# Shaping a nanobody against a DUF1801 protein

The target is a DUF1801 domain-containing protein from Leucobacter tardus: MPPASPAMFPSDTPVADVLERATGPRRPEVDALLDLFGEITHEPPVVWAGRIIGFGDVEYRYASGHGGRIPLLAFAPGAARHTIYLVSDFSEKWPELLSRLGPHRASTACLYVTRLSALDRDVLRELLERSLAETRAAAA

The starting binder is a nanobody (VHH) of 116 residues: EVKLVESGGGLVQPGGSLRLSCAASGSTKPFILMGWYRQTPGKQRDLVADIWDGGDTRYGDSVKGRFTISRDNTKNTVYLQMNSLKPEDTAVYYCYGKLSLIEEYWGQGTQVTVSS

Modelled complex:
């Protein structure tokens, strides 16, 4: 019996269904995120885990043989905030960029943003590009 | 070294309740996702419930309304409250967590047996 797969799989769920999770002023901001992530990755959006909009689809495998599939970049729309998924410890890796980004909260691998309009778009793009580069290198 | 340790399994009568706990050790950083899968002999692990760092939850169809997942970020611990237990809930329950979209960990499993 093969090992159990993790919860993170791409699906045929329509992207439009997930976009509705964002409300009010954040709804048009999701369209801006779709454009930005698509431009950076050159990949179409796909729904992962029922709520994440992922761009790209790469296989990885740890030395133990454990692994799975991941998107290259991803975000999740929400009623209260946008969640952007970045490489682990991004805030420790790039504190200078985060200091210039604008209002946010950071966890180990999530960037939480109440309003995209309050961020520096060039800084956000740089964060995404750095995270993308590391994710591609880890998957190679 | 990051490890997930389950507790709270056991034998319970139909209609009873149990609460599972899973604590992460070796990392003080919160997981982006923690949750539970279960496995009966000869079958693949099925999603029971998971909870994301932002608070969003997911439940398997067979447990909706009976099970509640929660987490305590200060203790890096996830809980599963299981009410109205049925014999078909009998399984090994595995704690599961992701630190990032890539990094994932599994616990050793805890047996839950629902039998009269």
């Amino acid at each position: 019996m093969p090992p159990a797969s993790p919860a993170m799989f791409p699906s045929d769920t329509p992207v439009a269904d997930v976009l509705e999770r964002a409300t009010g002023p954040r709804r048009p901001e999701v369209d801006a995120l779709l454009d930005l992530f698509g431009e950076i990755t050159h990949e179409p959006p796909v729904v992962w885990a029922g709520r994440i909009i992922g761009f790209g689809d790469v296989e990885y495998r740890y030395a133990s043989g454990h692994g799975g599939r991941i998107p290259l970049l991803a975000f999740a729309p929400g009623a209260a905030r946008h969640t952007i998924y970045l490489v682990s410890d991004f805030s420790e890796k790039w504190p200078e960029l985060l200091s210039r980004l604008g209002p946010h909260r950071a966890s180990t691998a999530c960037l939480y943003v109440t309003r995209l309009s309050a961020l520096d778009r060039d800084v956000l793009r740089e964060l995404l590009e750095r995270s993308l580069a590391e994710t591609r290198a880890a998957a190679a | 070294e990051v490890k997930l340790v389950e507790s709270g399994g056991g034998l319970v009568q139909p209609g009873g309740s149990l609460r599972l706990s899973c604590a992460a050790s070796g990392s003080t950083k919160p997981f982006i996702l923690m949750g539970w899968y279960r496995q009966t002999p000869g079958k693949q692990r099925d999603l029971v419930a998971d909870i994301w760092d932002g608070g969003d939850t997911r439940y398997g169809d067979s447990v909706k309304g009976r099970f509640t997942i929660s987490r305590d970020n200060t203790k890096n611990t996830v809980y599963l409250q299981m009410n109205s237990l049925k014999p078909e809930d009998t399984a090994v329950y595995y704690c599961y967590g992701k630190l990032s979209l890539i990094e994932e960990y599994w616990g050793q499993g805890t047996q839950v047996t629902v039998s009269s």

Numbering runs sequentially along each chain and follows no antibody scheme. Nothing here is measured in a laboratory: every structure and outcome is a computed prediction.

The site combines target strands, which carry R51, Y85, C110 and Y112, with several loops and the N-terminal stretch around A7 and M8. At the start, the binder's CDR1 loop lies against target T108, CDR2 covers target R51, and CDR3 reaches a largely hydrophobic patch around target M8, P71 and Y85. Each candidate mutates the incumbent, the best binder so far, and is compared with it.

## Candidate 1: L33->N and L101->F

Binder L33, in CDR1, only grazes target A7, while L101, in CDR3, rests on target M8, P71 and Y85.

Computed binding goes up, and both mutations enter the incumbent. N33 remains marginal, whereas F101 keeps the leucine's partners and adds target I70 and A74. The ring probably fills the patch better, although this pair cannot assign the credit.

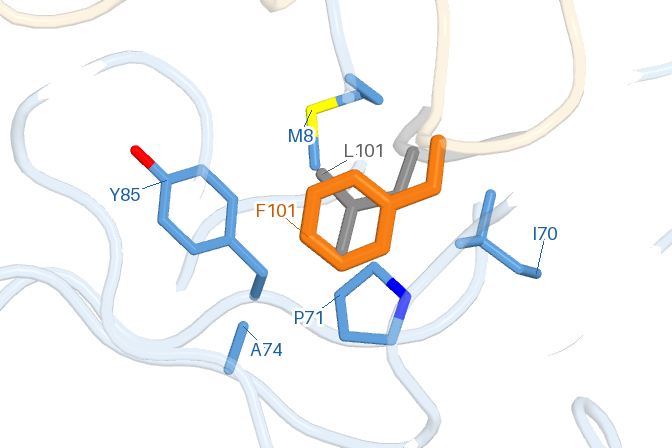
L101->F among target M8, I70, P71, A74 and Y85, with the old side chain gray, the new one orange and target residues blue. These views use one predicted model apiece and draw its polar contacts as dashes; the description keeps to bonds found in a majority of the models.

## Candidate 2: W52->Y

In CDR2, binder W52 lies against target M8, A49, R51 and I52.

The mutation is predicted to be damaging, so tryptophan stays. Tyrosine retains only target A49 and I52, suggesting that in this pose the smaller ring covers too little surface.

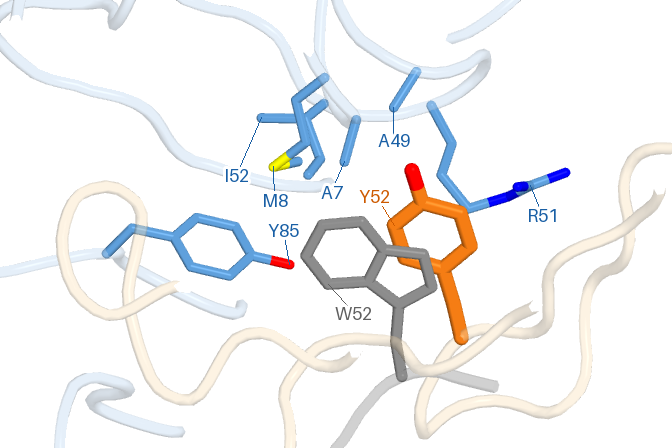
W52->Y beside target M8, A49, R51 and I52.

## Candidate 3: D53->R

Binder D53, in CDR2, sits against target C110 and Y112 and hydrogen-bonds to the latter.

Computed binding goes down, and the incumbent stands. Arginine bonds to target S107 and Y112, but binder P30 loses its backbone bond to target T108, and binder W106 leaves target P3. Accommodating the long cation may disturb these other contacts.

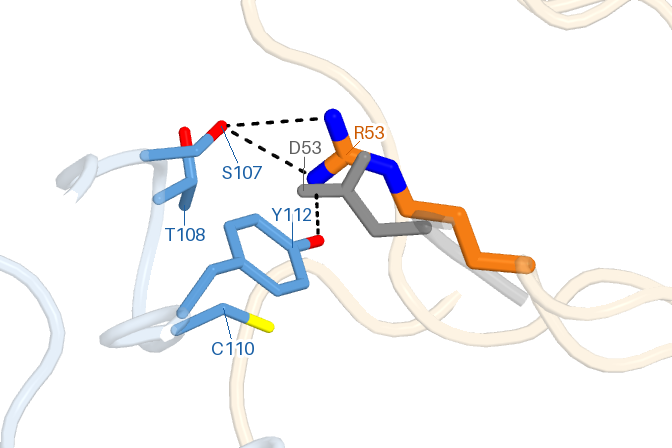
D53->R near target S107, T108, C110 and Y112.

## Candidate 4: G54->M and F101->V

Binder G54, in CDR2, brushes target R81, and F101 occupies the hydrophobic patch.

The pair is expected to hurt severely and is dropped. No reliable pose emerges. Valine may underfill the patch, or replacing glycine may strain CDR2, but the effects cannot be separated.

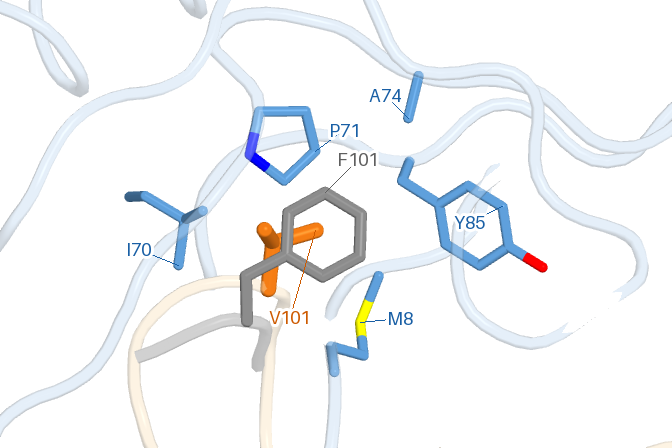
F101->V with target M8, I70, P71, A74 and Y85.

## Candidate 5: D56->S

Binder D56, in CDR2, forms salt bridges with target R21 and R51 and lies along R51.

Computed binding falls sharply, so aspartate remains. The variant cannot be placed with confidence. Serine gives up both charge and reach, and either loss could matter.

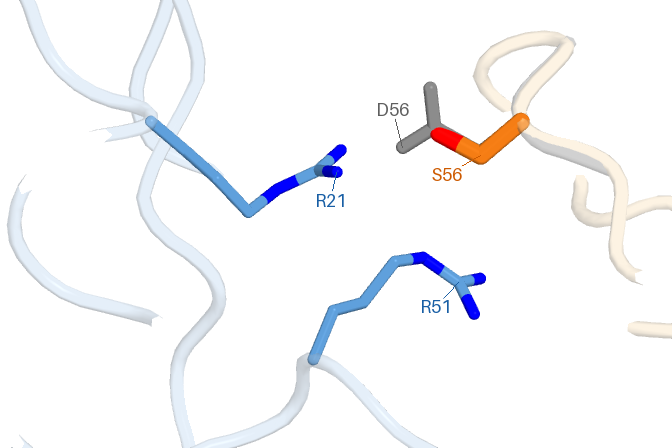
D56->S, laid onto the incumbent's pose, beside target R21 and R51.

## Candidate 6: D56->F and E103->R

Binder D56 pairs with the two target arginines, while E103, in CDR3, hydrogen-bonds to target S88.

Together the mutations are predicted to be damaging, and neither is kept. F56 still leans on target R51, without the salt bridges. R103 preserves the bond to target S88 and adds a salt bridge to target D89. The new CDR3 contacts apparently fail to offset what the pair costs.

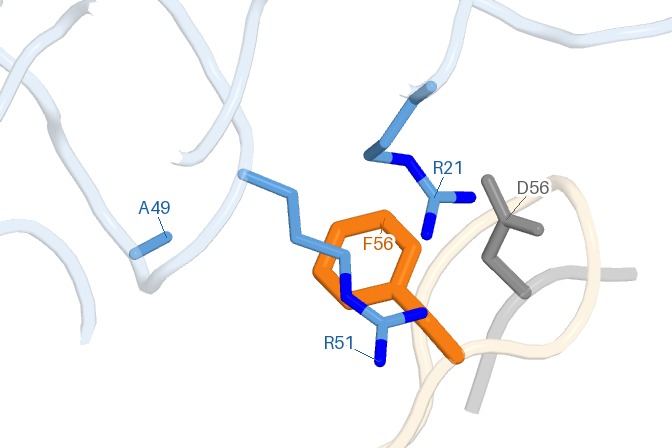
D56->F near target R21, A49 and R51.

## Candidate 7: R58->E and F101->W

Binder R58, in CDR2, skims target A7, A49 and R51, and F101 sits in its patch.

Computed binding drops, leaving the incumbent unchanged. E58 stays peripheral and W101 reaches the same partners as phenylalanine. However, the binder shifts and loses packing against target A49, T108 and C110. The bulkier ring may displace it, though the charge reversal could contribute.

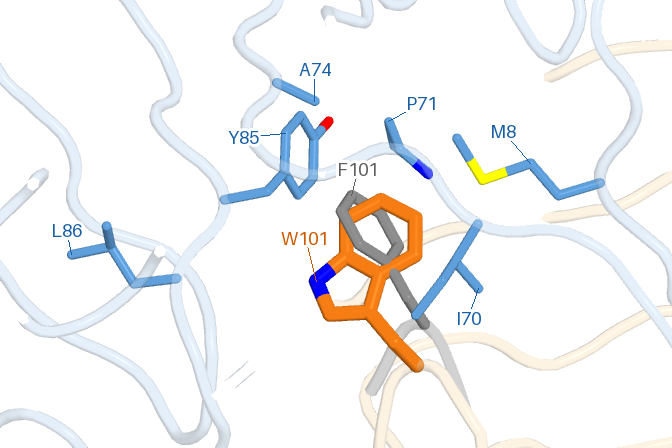
F101->W among target M8, I70, P71, A74, Y85 and L86.

## Candidate 8: F101->Y

This mutation adds a hydroxyl to the binder ring that contacts target M8, I70, P71, A74 and Y85.

It is predicted to be highly damaging and is discarded. With no dependable pose, one can only infer that the patch lacks room or a bonding partner for a buried hydroxyl.

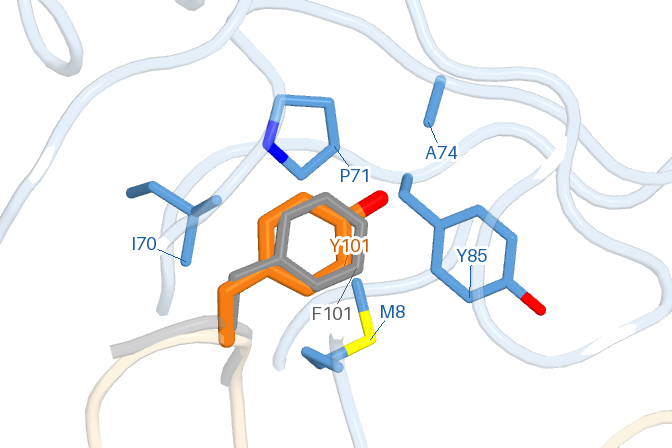
F101->Y with target M8, I70, P71, A74 and Y85.

## Candidate 9: K98->M

Binder K98, in CDR3, rests against target M8.

Methionine is expected to help, and it joins the incumbent. It makes only glancing contact with target S5, A7 and M8, so contacts do not explain the gain. Removing a charge beside a mostly nonpolar segment may lower the cost of shedding water.

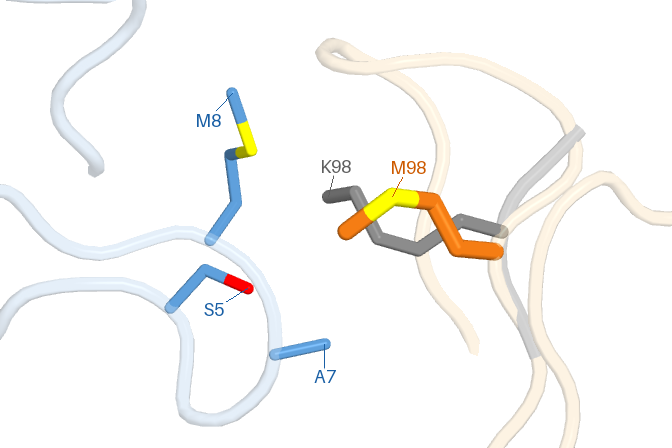
K98->M beside target S5, A7 and M8.

## Candidate 10: W52->Y

With M98 in place, binder W52 touches target A49, R51 and I52.

Computed binding rises, and Y52 is carried forward. In a shifted pose, it hydrogen-bonds to the backbone of target A7 and lies on target A49 and G50. Binder Y37 gains a bond to the backbone of target S5, while binder K29 loses its salt bridge to target D89.

Candidate 2 differs from this one only at position 98. Methionine there plausibly permits a pose that suits tyrosine, showing how a mutation's value depends on its background.

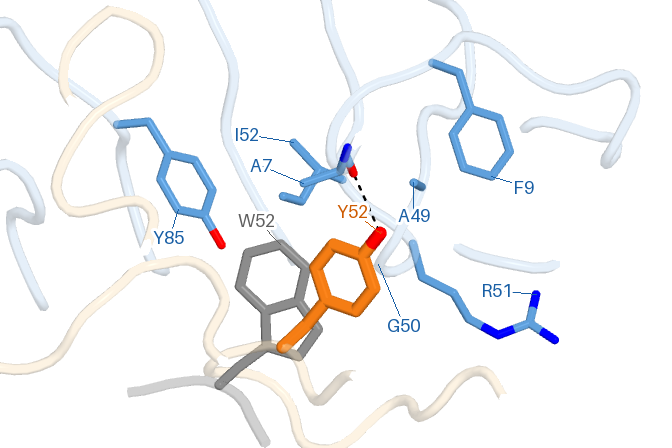
W52->Y near target A7, A49, G50, R51 and I52.

## Candidate 11: L99->E

Binder L99, in CDR3, leans on target T108.

Glutamate is predicted to be tolerated, with no clear change, and the incumbent keeps leucine. E99 maintains the contact and adds a hydrogen bond to target T108, but binder Y37 and R58 lose target H66 and F9, respectively. Gains and losses may cancel.

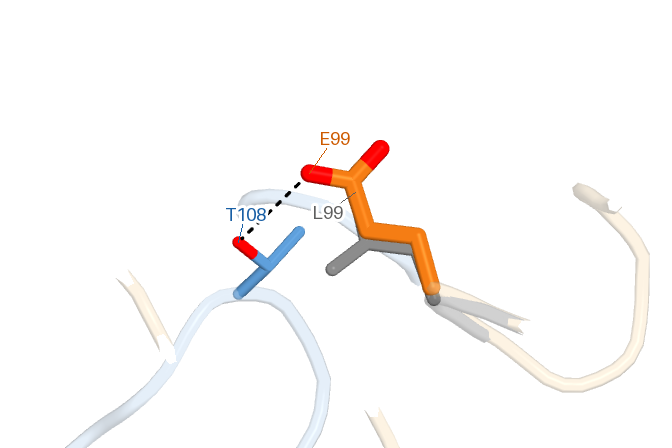
L99->E beside target T108.

## Candidate 12: F101->L

Besides filling its patch, binder F101 now bonds through its backbone to target Y62.

Restoring leucine sends computed binding far down, so phenylalanine stays. L101 loses target I70, A74 and the Y62 bond, and the pose moves. This single mutation supports the idea that the ring's fit matters in candidate 1 too.

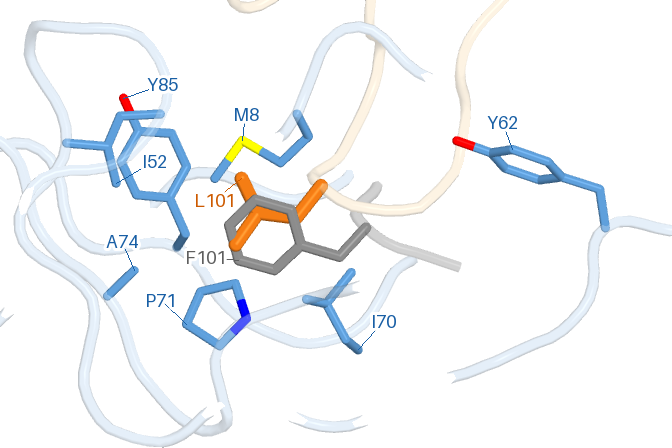
F101->L among target M8, Y62, I70, P71, A74 and Y85.

## Candidate 13: D56->N and I102->L

Binder D56 lies on target G50 and R51, forming a salt bridge with R51. In CDR3, I102 rests on target Y60 and bonds to it through the binder backbone.

The pair is predicted to be advantageous and becomes part of the incumbent. N56 stays against target R51 and bonds to the backbone of target A49. L102 keeps both Y60 contacts and reaches target A138, in a helix. Binder G54 also gains a backbone bond to target R51. Either mutation could drive the gain, but a negative charge at 56 appears dispensable here.

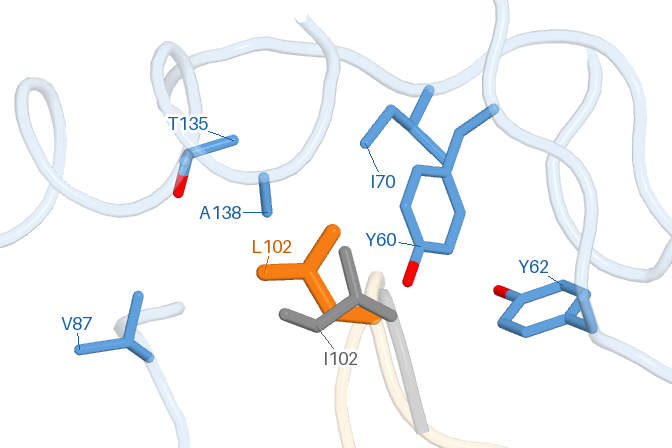
I102->L near target Y60, Y62, T135 and A138.

## Candidate 14: G55->W and E103->K

Binder G55, in CDR2, lightly touches target R51, and E103 hydrogen-bonds to target S88.

These mutations are expected to hurt greatly, and both are dropped. W55 finds no stable partner, K103 loses the S88 bond, and binder N33 and Y52 lose their packing against target A7. A strained CDR2 turn, the charge reversal or both could be responsible.

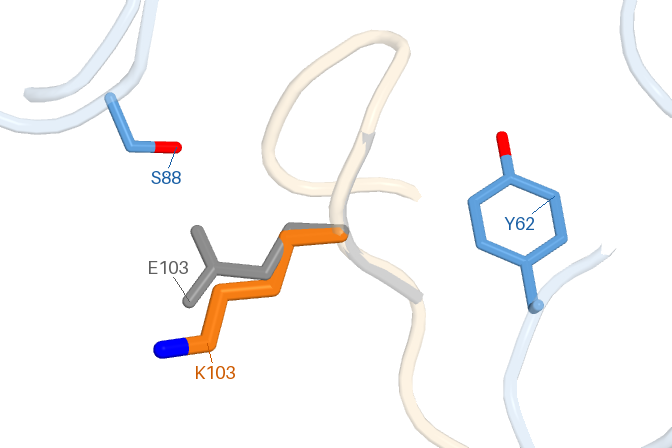
E103->K beside target Y62 and S88.

## Candidate 15: S100->E and E103->Y

Both of these binder CDR3 residues hydrogen-bond to target S88.

Computed binding drops steeply, and the incumbent holds. E100 bonds instead to target S107 and the backbone of target A109, while Y103 retains S88. Meanwhile binder I32 leaves target Y85, and binder Y37 loses its bond to target H66. The larger side chains may win local contacts at the expense of the overall fit.

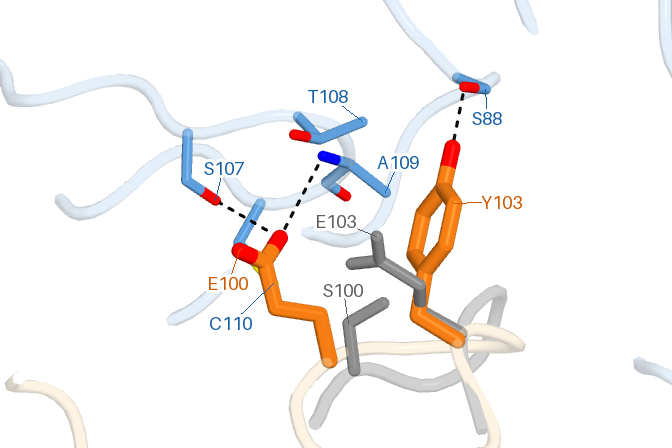
S100->E and E103->Y near target S88, S107, T108, A109 and C110, with the old binder laid onto the new pose.

## Candidate 16: D53->Y

Binder D53 now sits against target Y85 and hydrogen-bonds to it.

Tyrosine is predicted to be severely damaging and is not adopted. No trustworthy pose results, so crowding by the large ring is only a possible explanation.

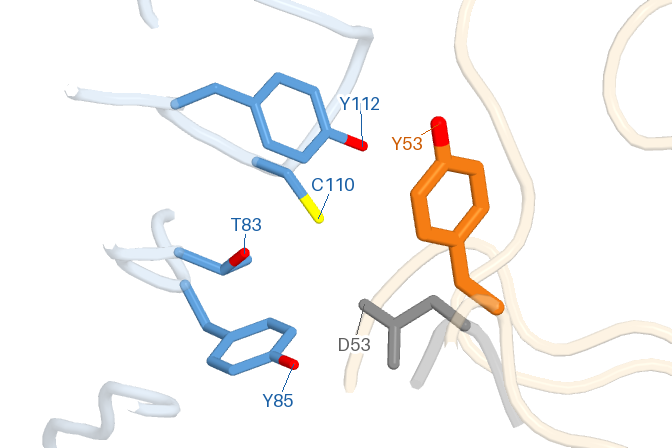
D53->Y, laid onto the incumbent's pose, near target T83, Y85, C110 and Y112.

## Candidate 17: D53->I

Here the binder aspartate that bonds to target Y85 becomes a branched, nonpolar residue.

A large fall in computed binding follows, and D53 stays. Isoleucine cannot make that hydrogen bond and contacts target R51 instead, while framework bonds to target P2 and H66 disappear. Taken with arginine and tyrosine, this suggests that the position prefers a short, polar and perhaps specifically acidic side chain.

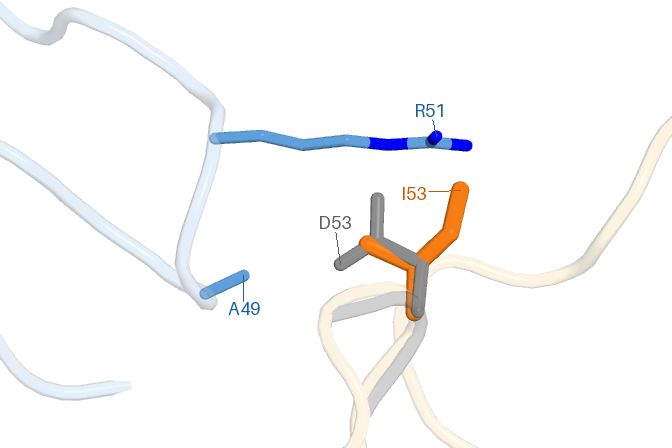
D53->I beside target A49 and R51, with the old binder laid onto the new pose.

## Candidate 18: G55->P and N56->S

Binder G55 grazes target R51, while N56 lies on that arginine and bonds to the backbone of target A49.

The pair is expected to hurt and is set aside. Neither new residue holds a steady contact, and binder D53 loses target Y85. Proline may distort the turn, and serine may be too short, consistent with candidate 5.

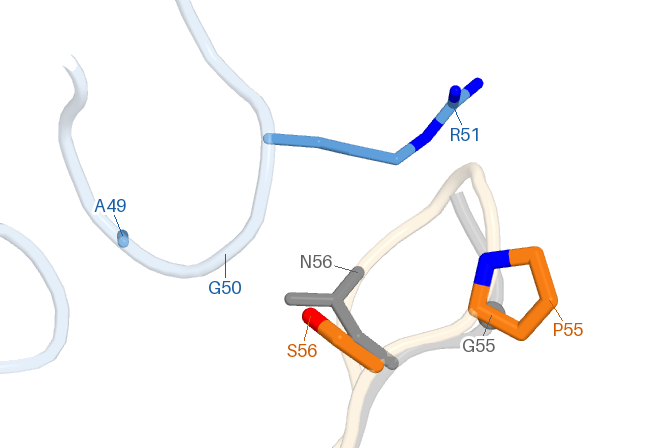
G55->P and N56->S near target A49, G50 and R51.

## The resulting design

The best design is candidate 13: EVKLVESGGGLVQPGGSLRLSCAASGSTKPFINMGWYRQTPGKQRDLVADIYDGGNTRYGDSVKGRFTISRDNTKNTVYLQMNSLKPEDTAVYYCYGMLSFLEEYWGQGTQVTVSS

It carries L33->N, W52->Y, D56->N, K98->M, L101->F and I102->L. Its computed binding is far above that of the starting nanobody, and its interface is predicted with confidence.

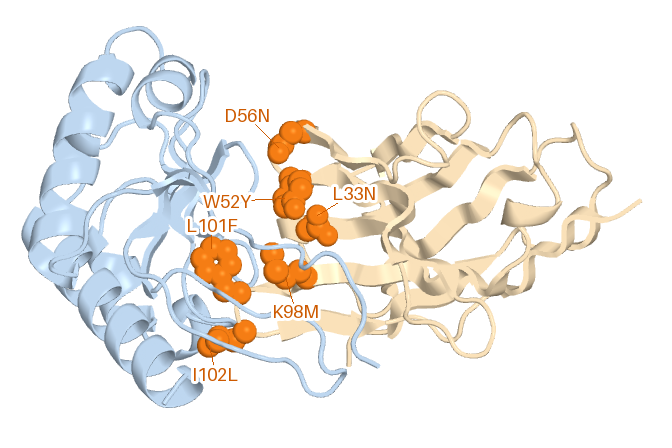
The final complex, with the target pale blue, the binder pale orange and side chains that differ from the start as orange spheres.

## What this target wants from a binder

The predictions most clearly favor phenylalanine at binder position 101, against target M8, I70, P71, A74 and Y85. Leucine and tyrosine each fare far worse, and valine and tryptophan lose as members of pairs. Nearby, the predictions favor uncharged M98 beside target A7 and M8. Binder L102, adopted together with N56, offers nonpolar contact to target Y60 and A138, while polar S100 and E103 bond to target S88.

In CDR2, the favored arrangement has short, acidic D53 against target Y85, and N56 reaching target R51 and the A49 backbone. Binder Y52 bonds to the backbone of target A7, but is preferred over tryptophan only once M98 is present. The modelled interface also extends onto the framework, where binder Y37, Q44, R45, L47 and W106 hold the target's N-terminal stretch.

The predictions argue against bulky or nonpolar residues at binder position 53 and serine at 56. They also discourage replacing G54, G55 or E103, though that evidence comes only from paired mutations. Throughout, they favor side chains that suit the whole pose, since a new local contact often comes with losses elsewhere.